User: How does a nanobody grip a helical surface where charged side chains surround small hydrophobic patches? The target is an integrase from Actinomycetes, possibly a single domain of it.

Target sequence: MTLAVVRNLSSSQALRTPQDVEDFEQEIVDQYALSMAAAGLTDGHITTSRAAVVEFARSLPVPLWSASCDDADRFLVELRRSGRCGSHTLATKTALLARFYDFVIVR

Starting nanobody: QVQLVESGGGLVQAGGSLRLSCAASGSISGIFLMGWYRQAPGKQRELVAVINSRGNTKYADSVEGRSTISSDNAKNTVYLQLSSLKPEDTAVYYCNALKSEGFRRGDTYSYWGQGTQVTVSS

Co-folded model of the target and the binder:
Amino acid sequence: MTLAVVRNLSSSQALRTPQDVEDFEQEIVDQYALSMAAAGLTDGHITTSRAAVVEFARSLPVPLWSASCDDADRFLVELRRSGRCGSHTLATKTALLARFYDFVIVR
Amino acid sequence: QVQLVESGGGLVQAGGSLRLSCAASGSISGIFLMGWYRQAPGKQRELVAVINSRGNTKYADSVEGRSTISSDNAKNTVYLQLSSLKPEDTAVYYCNALKSEGFRRGDTYSYWGQGTQVTVSS
Repeated sequence: MTLAVVRNLSSSQALRTPQDVEDFEQEIVDQYALSMAAAGLTDGHITTSRAAVVEFARSLPVPLWSASCDDADRFLVELRRSGRCGSHTLATKTALLARFYDFVIVR
Repeated sequence: QVQLVESGGGLVQAGGSLRLSCAASGSISGIFLMGWYRQAPGKQRELVAVINSRGNTKYADSVEGRSTISSDNAKNTVYLQLSSLKPEDTAVYYCNALKSEGFRRGDTYSYWGQGTQVTVSS
């Protein structure tokens, strides 16, 4: 499943309500979790990666598949401004988001 | 809280088969991934097989073609069928479940069973 395919589905009858959109976001993230497990990543890494994606999703006015690089940059800037996130943690979240979107695009 | 109970381990001759079971109980709503892992003495814990709530499965290369993971949602139980067992399959087998309270809630929980020993004699 690619990002373009997901966006085309959002213009179809399958994604008509906010709940339908959230359910499909859940499915994408759950497929990502399956792929991480298959690659041998630990349950801790999977839970941390999923948490980062969900935290990003909460910051968005759009579905995950509609997010832009500007949305990701804005999220990371706001996270840095909050003062709750050190430079190492910010770099980790950046990498986790990048890996998630690599997964979505390739699929 | 989720409680996972493994069963079905034991001693088996090389070439034999076993079916492992993992029964989930407690607050099981929101489990989105369950899997089997194993740890042999002196080795790191490694994936055997995983299954998601939609029935999609993945297997470690070392057991692909010799294992089947499946679920019985009515019993909240996940099974691992192992066949053509080899001495290198000797390990403690652990069940794992990942749970989320909802997509936008942010928290994901990991639960482990106590493990069941599988010993394959030559």

Reply: It has to cover the nonpolar patches while giving any charge it buries a partner to replace water. Here target L34, A37, A38, I46 and V54 lie among acidic E27, D30 and D43 and basic R50 and R58. All structures and binding effects discussed here are computed, not measured. Numbering runs sequentially along each chain, with no antibody scheme, and each variant is built on and compared with the running best.

User: What does N96Y do? Binder N96, in CDR3, only grazes target D43.

Reply: It is predicted to destabilize the complex greatly. No reliable binding arrangement emerges, so the tyrosine's contacts are unknown. A light touch on the target evidently does not make a position free to change.

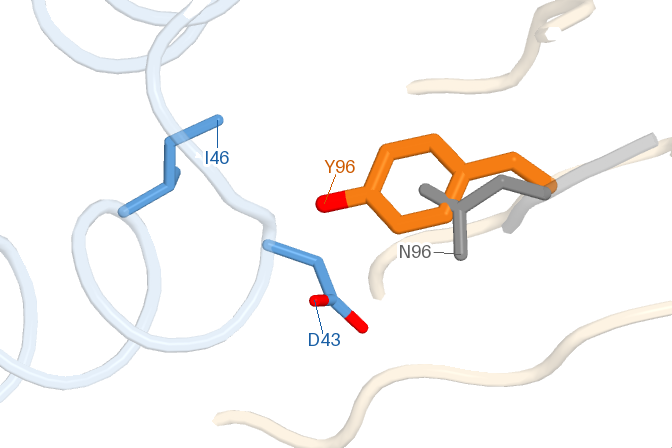
N96Y near target D43 and I46, with the old side chain gray, the new one orange and target residues blue. Each close-up shows one of several predicted models, with close polar atoms joined by dashes; the text follows the consensus of the predictions, so the two can differ.

User: And R54M? Binder R54, in CDR2, lies against target E27 and forms a salt bridge with it.

Reply: The variant performs about the same in silico, so the starting design remains the running best. Methionine rests against target E27 and Q31. The salt bridge may be worth little, as exposed ones often are, or the added contact may offset its loss.

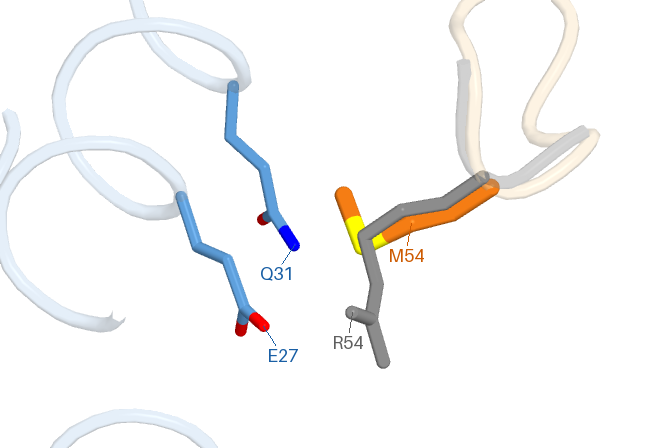
R54M with target E27 and Q31.

User: Binder S110, in CDR3, nestles against target D43 and hydrogen-bonds to it. What about S110P?

Reply: This is a much poorer predicted binder, with no dependable pose. Proline has neither a hydroxyl nor a backbone NH to offer the carboxylate, and it restricts the backbone. Either could explain the loss.

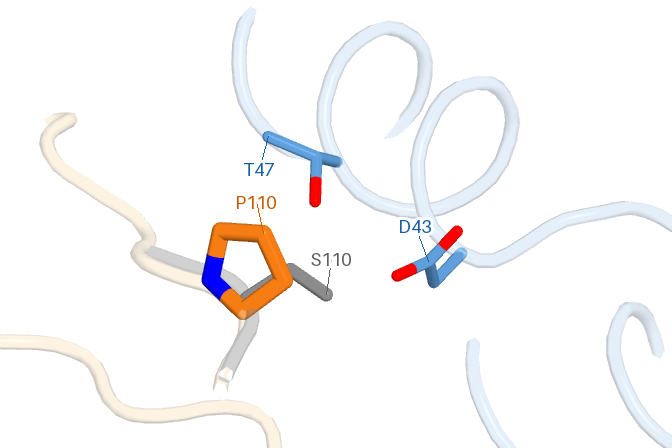
S110P with target D43 and T47.

User: How does G106T fare? Binder G106, in CDR3, just brushes target V54 and R58.

Reply: It is predicted to stabilize the complex substantially and becomes the running best. Threonine settles against target A51, V54 and E55, and the backbone of binder R105 gains a hydrogen bond to target R50. Binder F103 loses target L64, while binder R104 loses target E22 and its backbone bond to R58. Threonine probably covers surface that glycine leaves bare, and may also steady the loop.

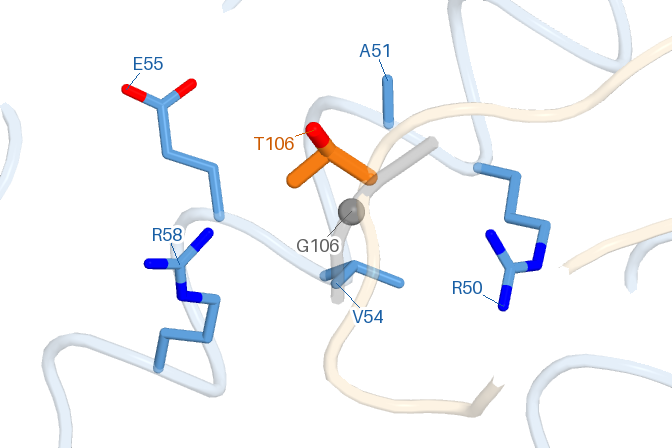
G106T with target R50, A51, V54, E55 and R58.

User: What about L33S+T57P+R105L? Binder L33 sits against target A33 and L34, binder T57 skims L34, and the backbone of binder R105 bonds to target R50.

Reply: The combination underperforms badly in silico and yields no trustworthy pose. Serine removes hydrophobic surface from CDR1, proline could distort CDR2, and leucine takes a charge from CDR3. Their effects cannot be separated.

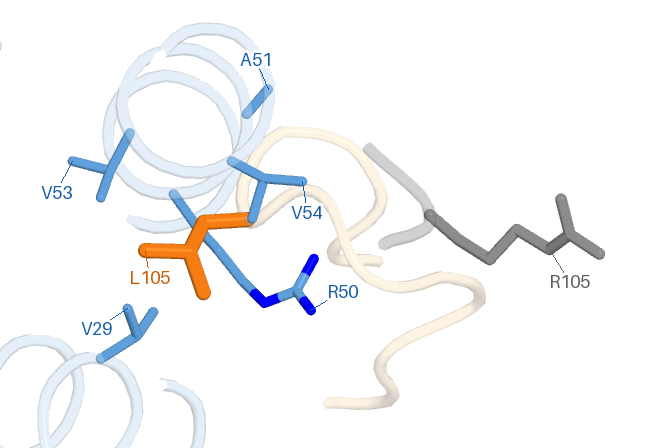
R105L, with the variant laid onto the earlier design's pose, near target V29, R50, A51, V53 and V54.

User: Consider L98M+R104L+S110I. Binder L98 contacts target I46, and binder S110 bonds to target D43. Binder R104 forms a salt bridge with target E25, bonds to the backbone of A57 and leans on R58.

Reply: Together they are predicted to destabilize the complex severely, leaving its geometry uncertain. Leucine and isoleucine cannot supply the polar side-chain interactions they replace. That is a plausible cause, though methionine may contribute too.

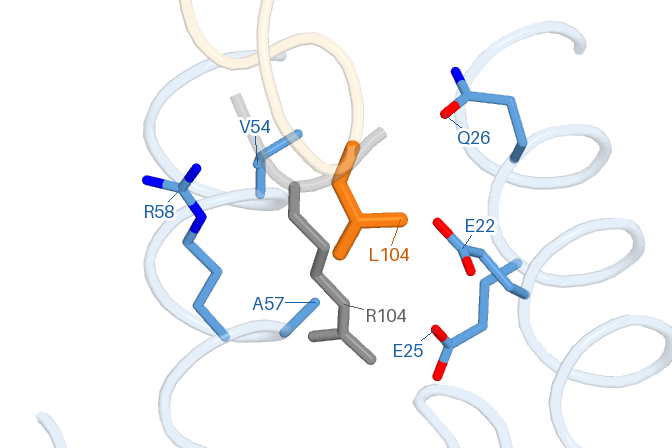
R104L with target E22, E25, Q26, V54, A57 and R58.

User: What happens with N96T, at the binder asparagine that grazes target D43?

Reply: It is a far poorer predicted binder, again without a settled pose. Threonine is small and polar, so bulk alone cannot explain both this and tyrosine. Asparagine may support the local shape of the nanobody, but its target contacts do not account for the sensitivity.

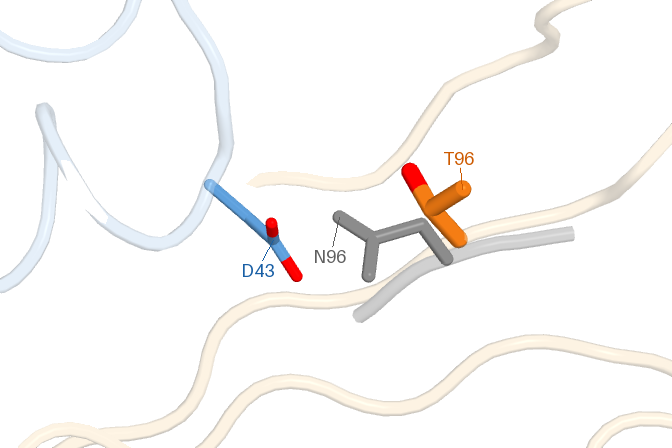
N96T beside target D43.

User: And L98R, where the binder's CDR3 leucine rests on target I46?

Reply: In silico it underperforms by a wide margin, and no convincing arrangement is found. Although acidic D43 is nearby, arginine probably puts a charge where the target's isoleucine favors a nonpolar partner.

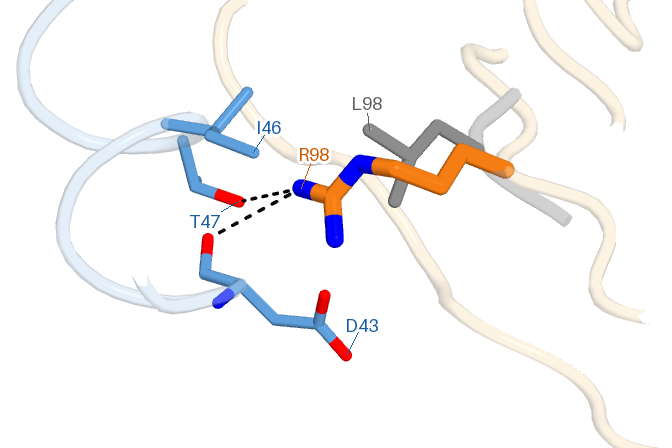
L98R with target D43, I46 and T47.

User: Binder N52, in CDR2, makes only glancing contact with target D30, Q31 and L34. What does N52T do?

Reply: It is a better predicted binder and takes over as the running best, with G106T retained. Threonine fits against target L34. Elsewhere, binder R104 regains its backbone bond to target R58, and binder F32 loses target A33. Threonine's methyl group likely suits the leucine better than an amide does.

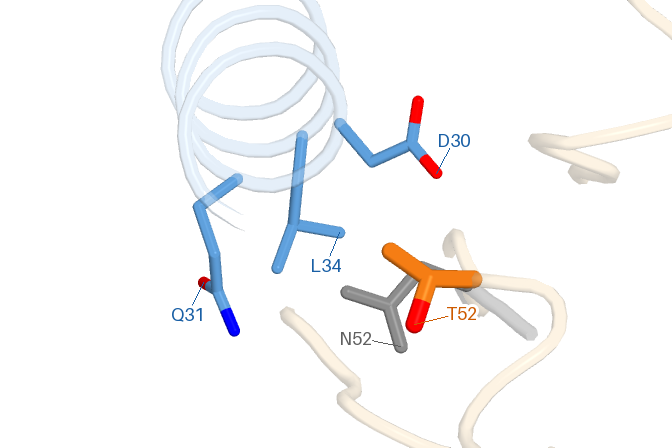
N52T with target D30, Q31 and L34.

User: How about S100A+D107E+T108S, all in CDR3? Binder S100 and T108 hydrogen-bond to target R50, T108 also lies against target T47, and binder D107 skims R50.

Reply: This variant outperforms the running best in silico, so all three changes carry forward. A100 and E107 only brush R50, and S108 only brushes T47 and R50. Binder F32 recovers target A33, while binder R104 again loses its backbone bond to target R58. The contacts do not explain the gain, and no single change can be credited, but the lost hydrogen bonds to R50 appear dispensable.

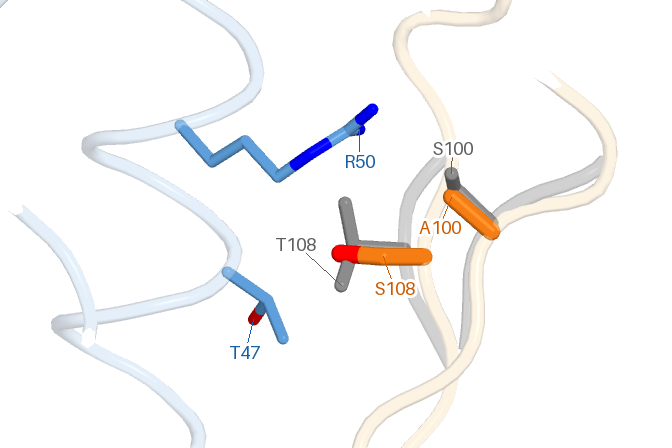
T108S and S100A with target T47 and R50.

User: What of L33G+T57N+S110D? Binder L33 covers target A33 and L34, binder T57 lightly touches L34, and binder S110 bonds to target D43.

Reply: A large destabilization of the complex is predicted, with no reliable pose. Glycine strips away a hydrophobic side chain, and aspartate would put a negative charge beside D43. Both are reasonable suspects, but neither is isolated from the other or from T57N.

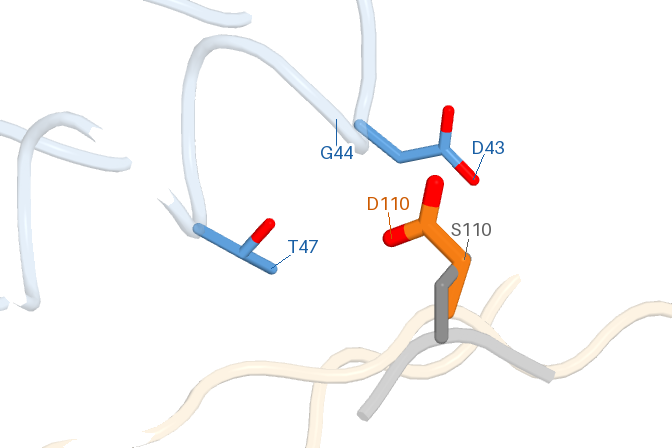
S110D, with the variant laid onto the earlier design's pose, near target D43, G44 and T47.

User: Binder V50, in CDR2, sits against target L34 and A37. How does V50F compare?

Reply: It is a much poorer predicted binder. Despite its size, phenylalanine makes only faint contact with L34 and A37. Binder L47 picks up target A37, and binder F103 loses target A57. The ring probably cannot fit the space that valine fills, shifting the interface instead.

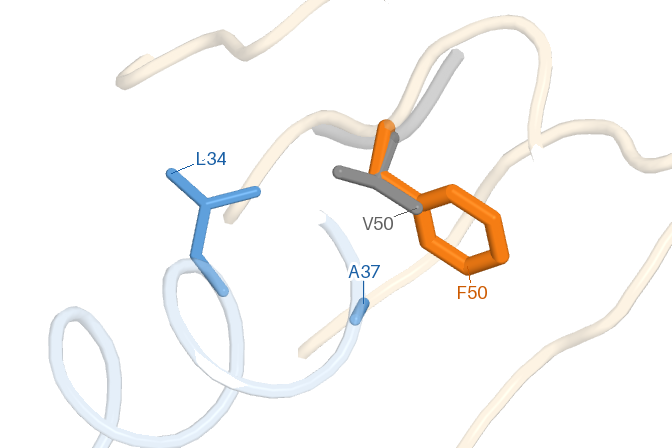
V50F with target L34 and A37.

User: What does the reversal T106G do, now that binder T106 lies against target A51, V54 and E55?

Reply: It underperforms in silico, so threonine stays. Glycine merely skims target R50, A51 and V54, and binder R105 loses its backbone bond to R50, although binder S108 gains contact with target T47. That backbone bond comes and goes with threonine, suggesting that this side chain helps position the loop.

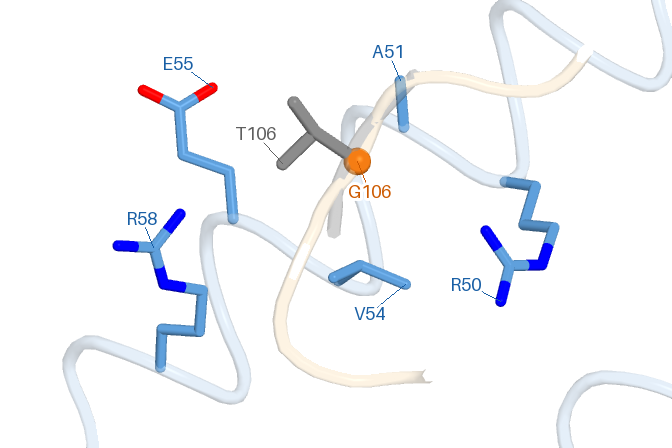
T106G with target R50, A51, V54, E55 and R58.

User: And N96R, replacing the binder asparagine at the edge of target D43?

Reply: It is predicted to destabilize the complex strongly. Arginine does form a salt bridge with D43, and binder R104 regains its backbone bond to target R58. However, binder L33 loses target A33, L98 loses target I46, and W112 no longer lies snugly against D43. The bridge seems to come at the expense of the surrounding fit. With tyrosine and threonine also disfavored, the position appears to need something specific to asparagine.

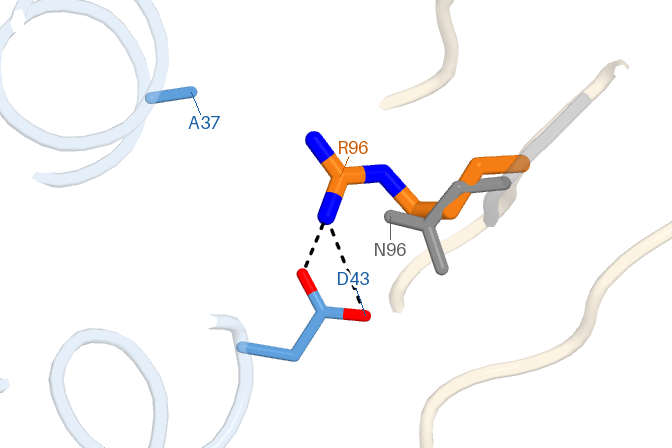
N96R with target A37 and D43.

User: Binder F103, in CDR3, lies among target E22, E25, Q26, V29, V54 and A57. What about F103S?

Reply: The result is a poorer predicted binder. Serine holds no lasting contact with the target, and binder T106 loses target A51 and E55. Binder S108 gains contact with target T47 and a hydrogen bond to R50. The ring likely anchors this part of the loop between the helices, a job serine is too small to do.

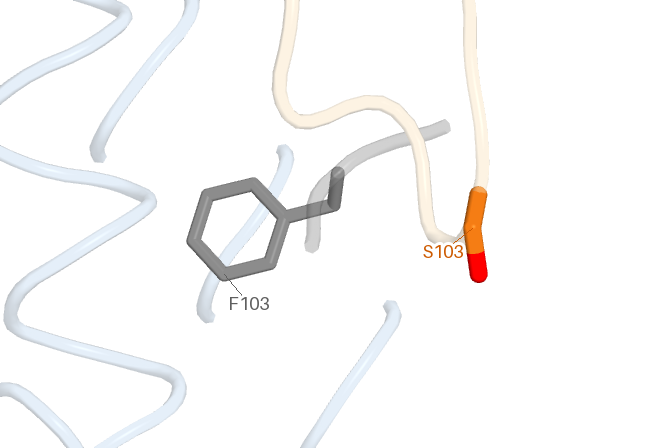
F103S, with the old binder laid onto the new pose and no target residue close enough to be drawn.

User: How does F32I fare? Binder F32, in CDR1, rests against target D30, A33 and R50.

Reply: It falls far short of the running best in silico, and its pose is unresolved. Isoleucine is also hydrophobic, so the ring's reach and flat shape probably matter, perhaps through contact with the guanidinium group of R50.

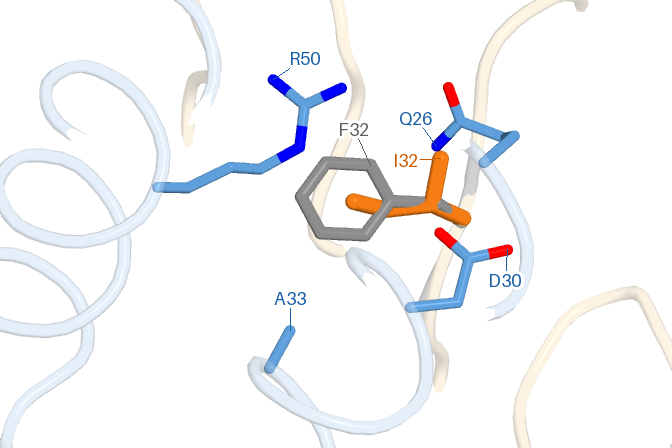
F32I with target Q26, D30, A33 and R50.

User: Binder K58, in CDR2, lies along target L34 and A38. What does K58V do?

Reply: It is predicted to destabilize the complex. Valine still contacts L34 and A38, but binder L47 loses target A38 and binder F103 loses target A57. Lysine's long carbon chain may cover this patch while letting the partners sit in a way that short, branched valine does not.

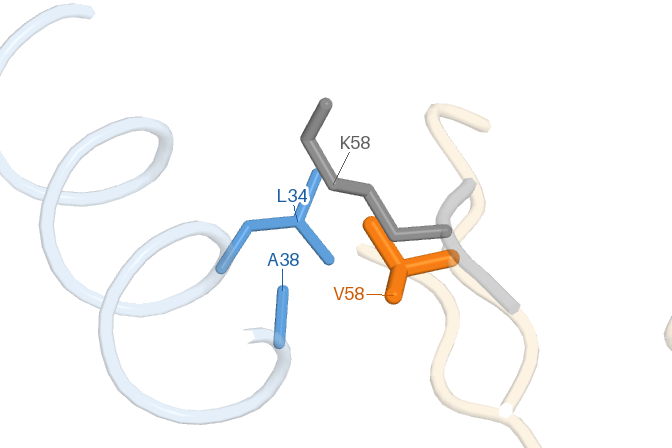
K58V with target L34 and A38.

User: Which design is best overall?

Reply: The one carrying N52T+S100A+G106T+D107E+T108S. It is a far better predicted binder than the start, and its interface is modelled with confidence.

Final sequence: QVQLVESGGGLVQAGGSLRLSCAASGSISGIFLMGWYRQAPGKQRELVAVITSRGNTKYADSVEGRSTISSDNAKNTVYLQLSSLKPEDTAVYYCNALKAEGFRRTESYSYWGQGTQVTVSS

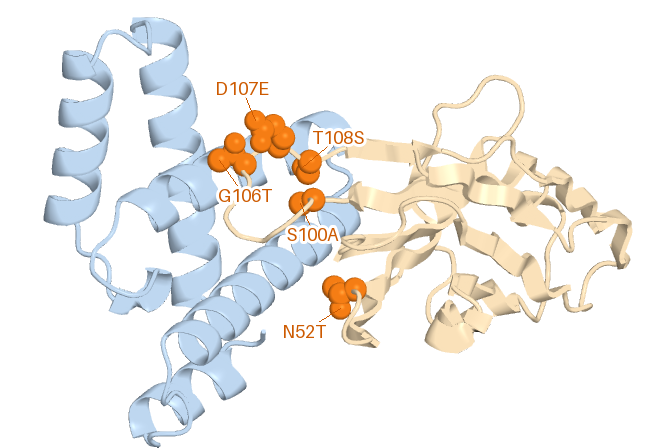
The whole final complex, with the target pale blue, the binder pale orange and side chains that differ from the start as orange spheres.

User: What does this target want from a binder?

Reply: The predictions favor close, well-shaped cover of its helices. Aromatic rings suit binder position 32, against target D30, A33 and R50, and position 103, near target V29, V54 and A57. Threonine suits binder 106, over target A51, V54 and E55, and binder 52, against target L34. The patch around target L34, A37 and A38 favors compact V50 and long K58 on the binder. Binder L33 and L47 also cover it, though neither is changed alone.

Target I46 favors a nonpolar partner such as binder L98. Around target D43, the favored arrangement keeps the neutral hydrogen bonds from binder S110 and W112, with N96 unchanged. Some polar contacts look negotiable, including binder R54's salt bridge and the bonds from binder 100 and 108 to target R50.

The predictions argue against trading away the aromatic rings, returning binder 106 to glycine, or placing a ring at 50, valine at 58, proline at 110 or arginine at 96 or 98. A new salt bridge is a poor predicted bargain here when the neighboring fit is lost.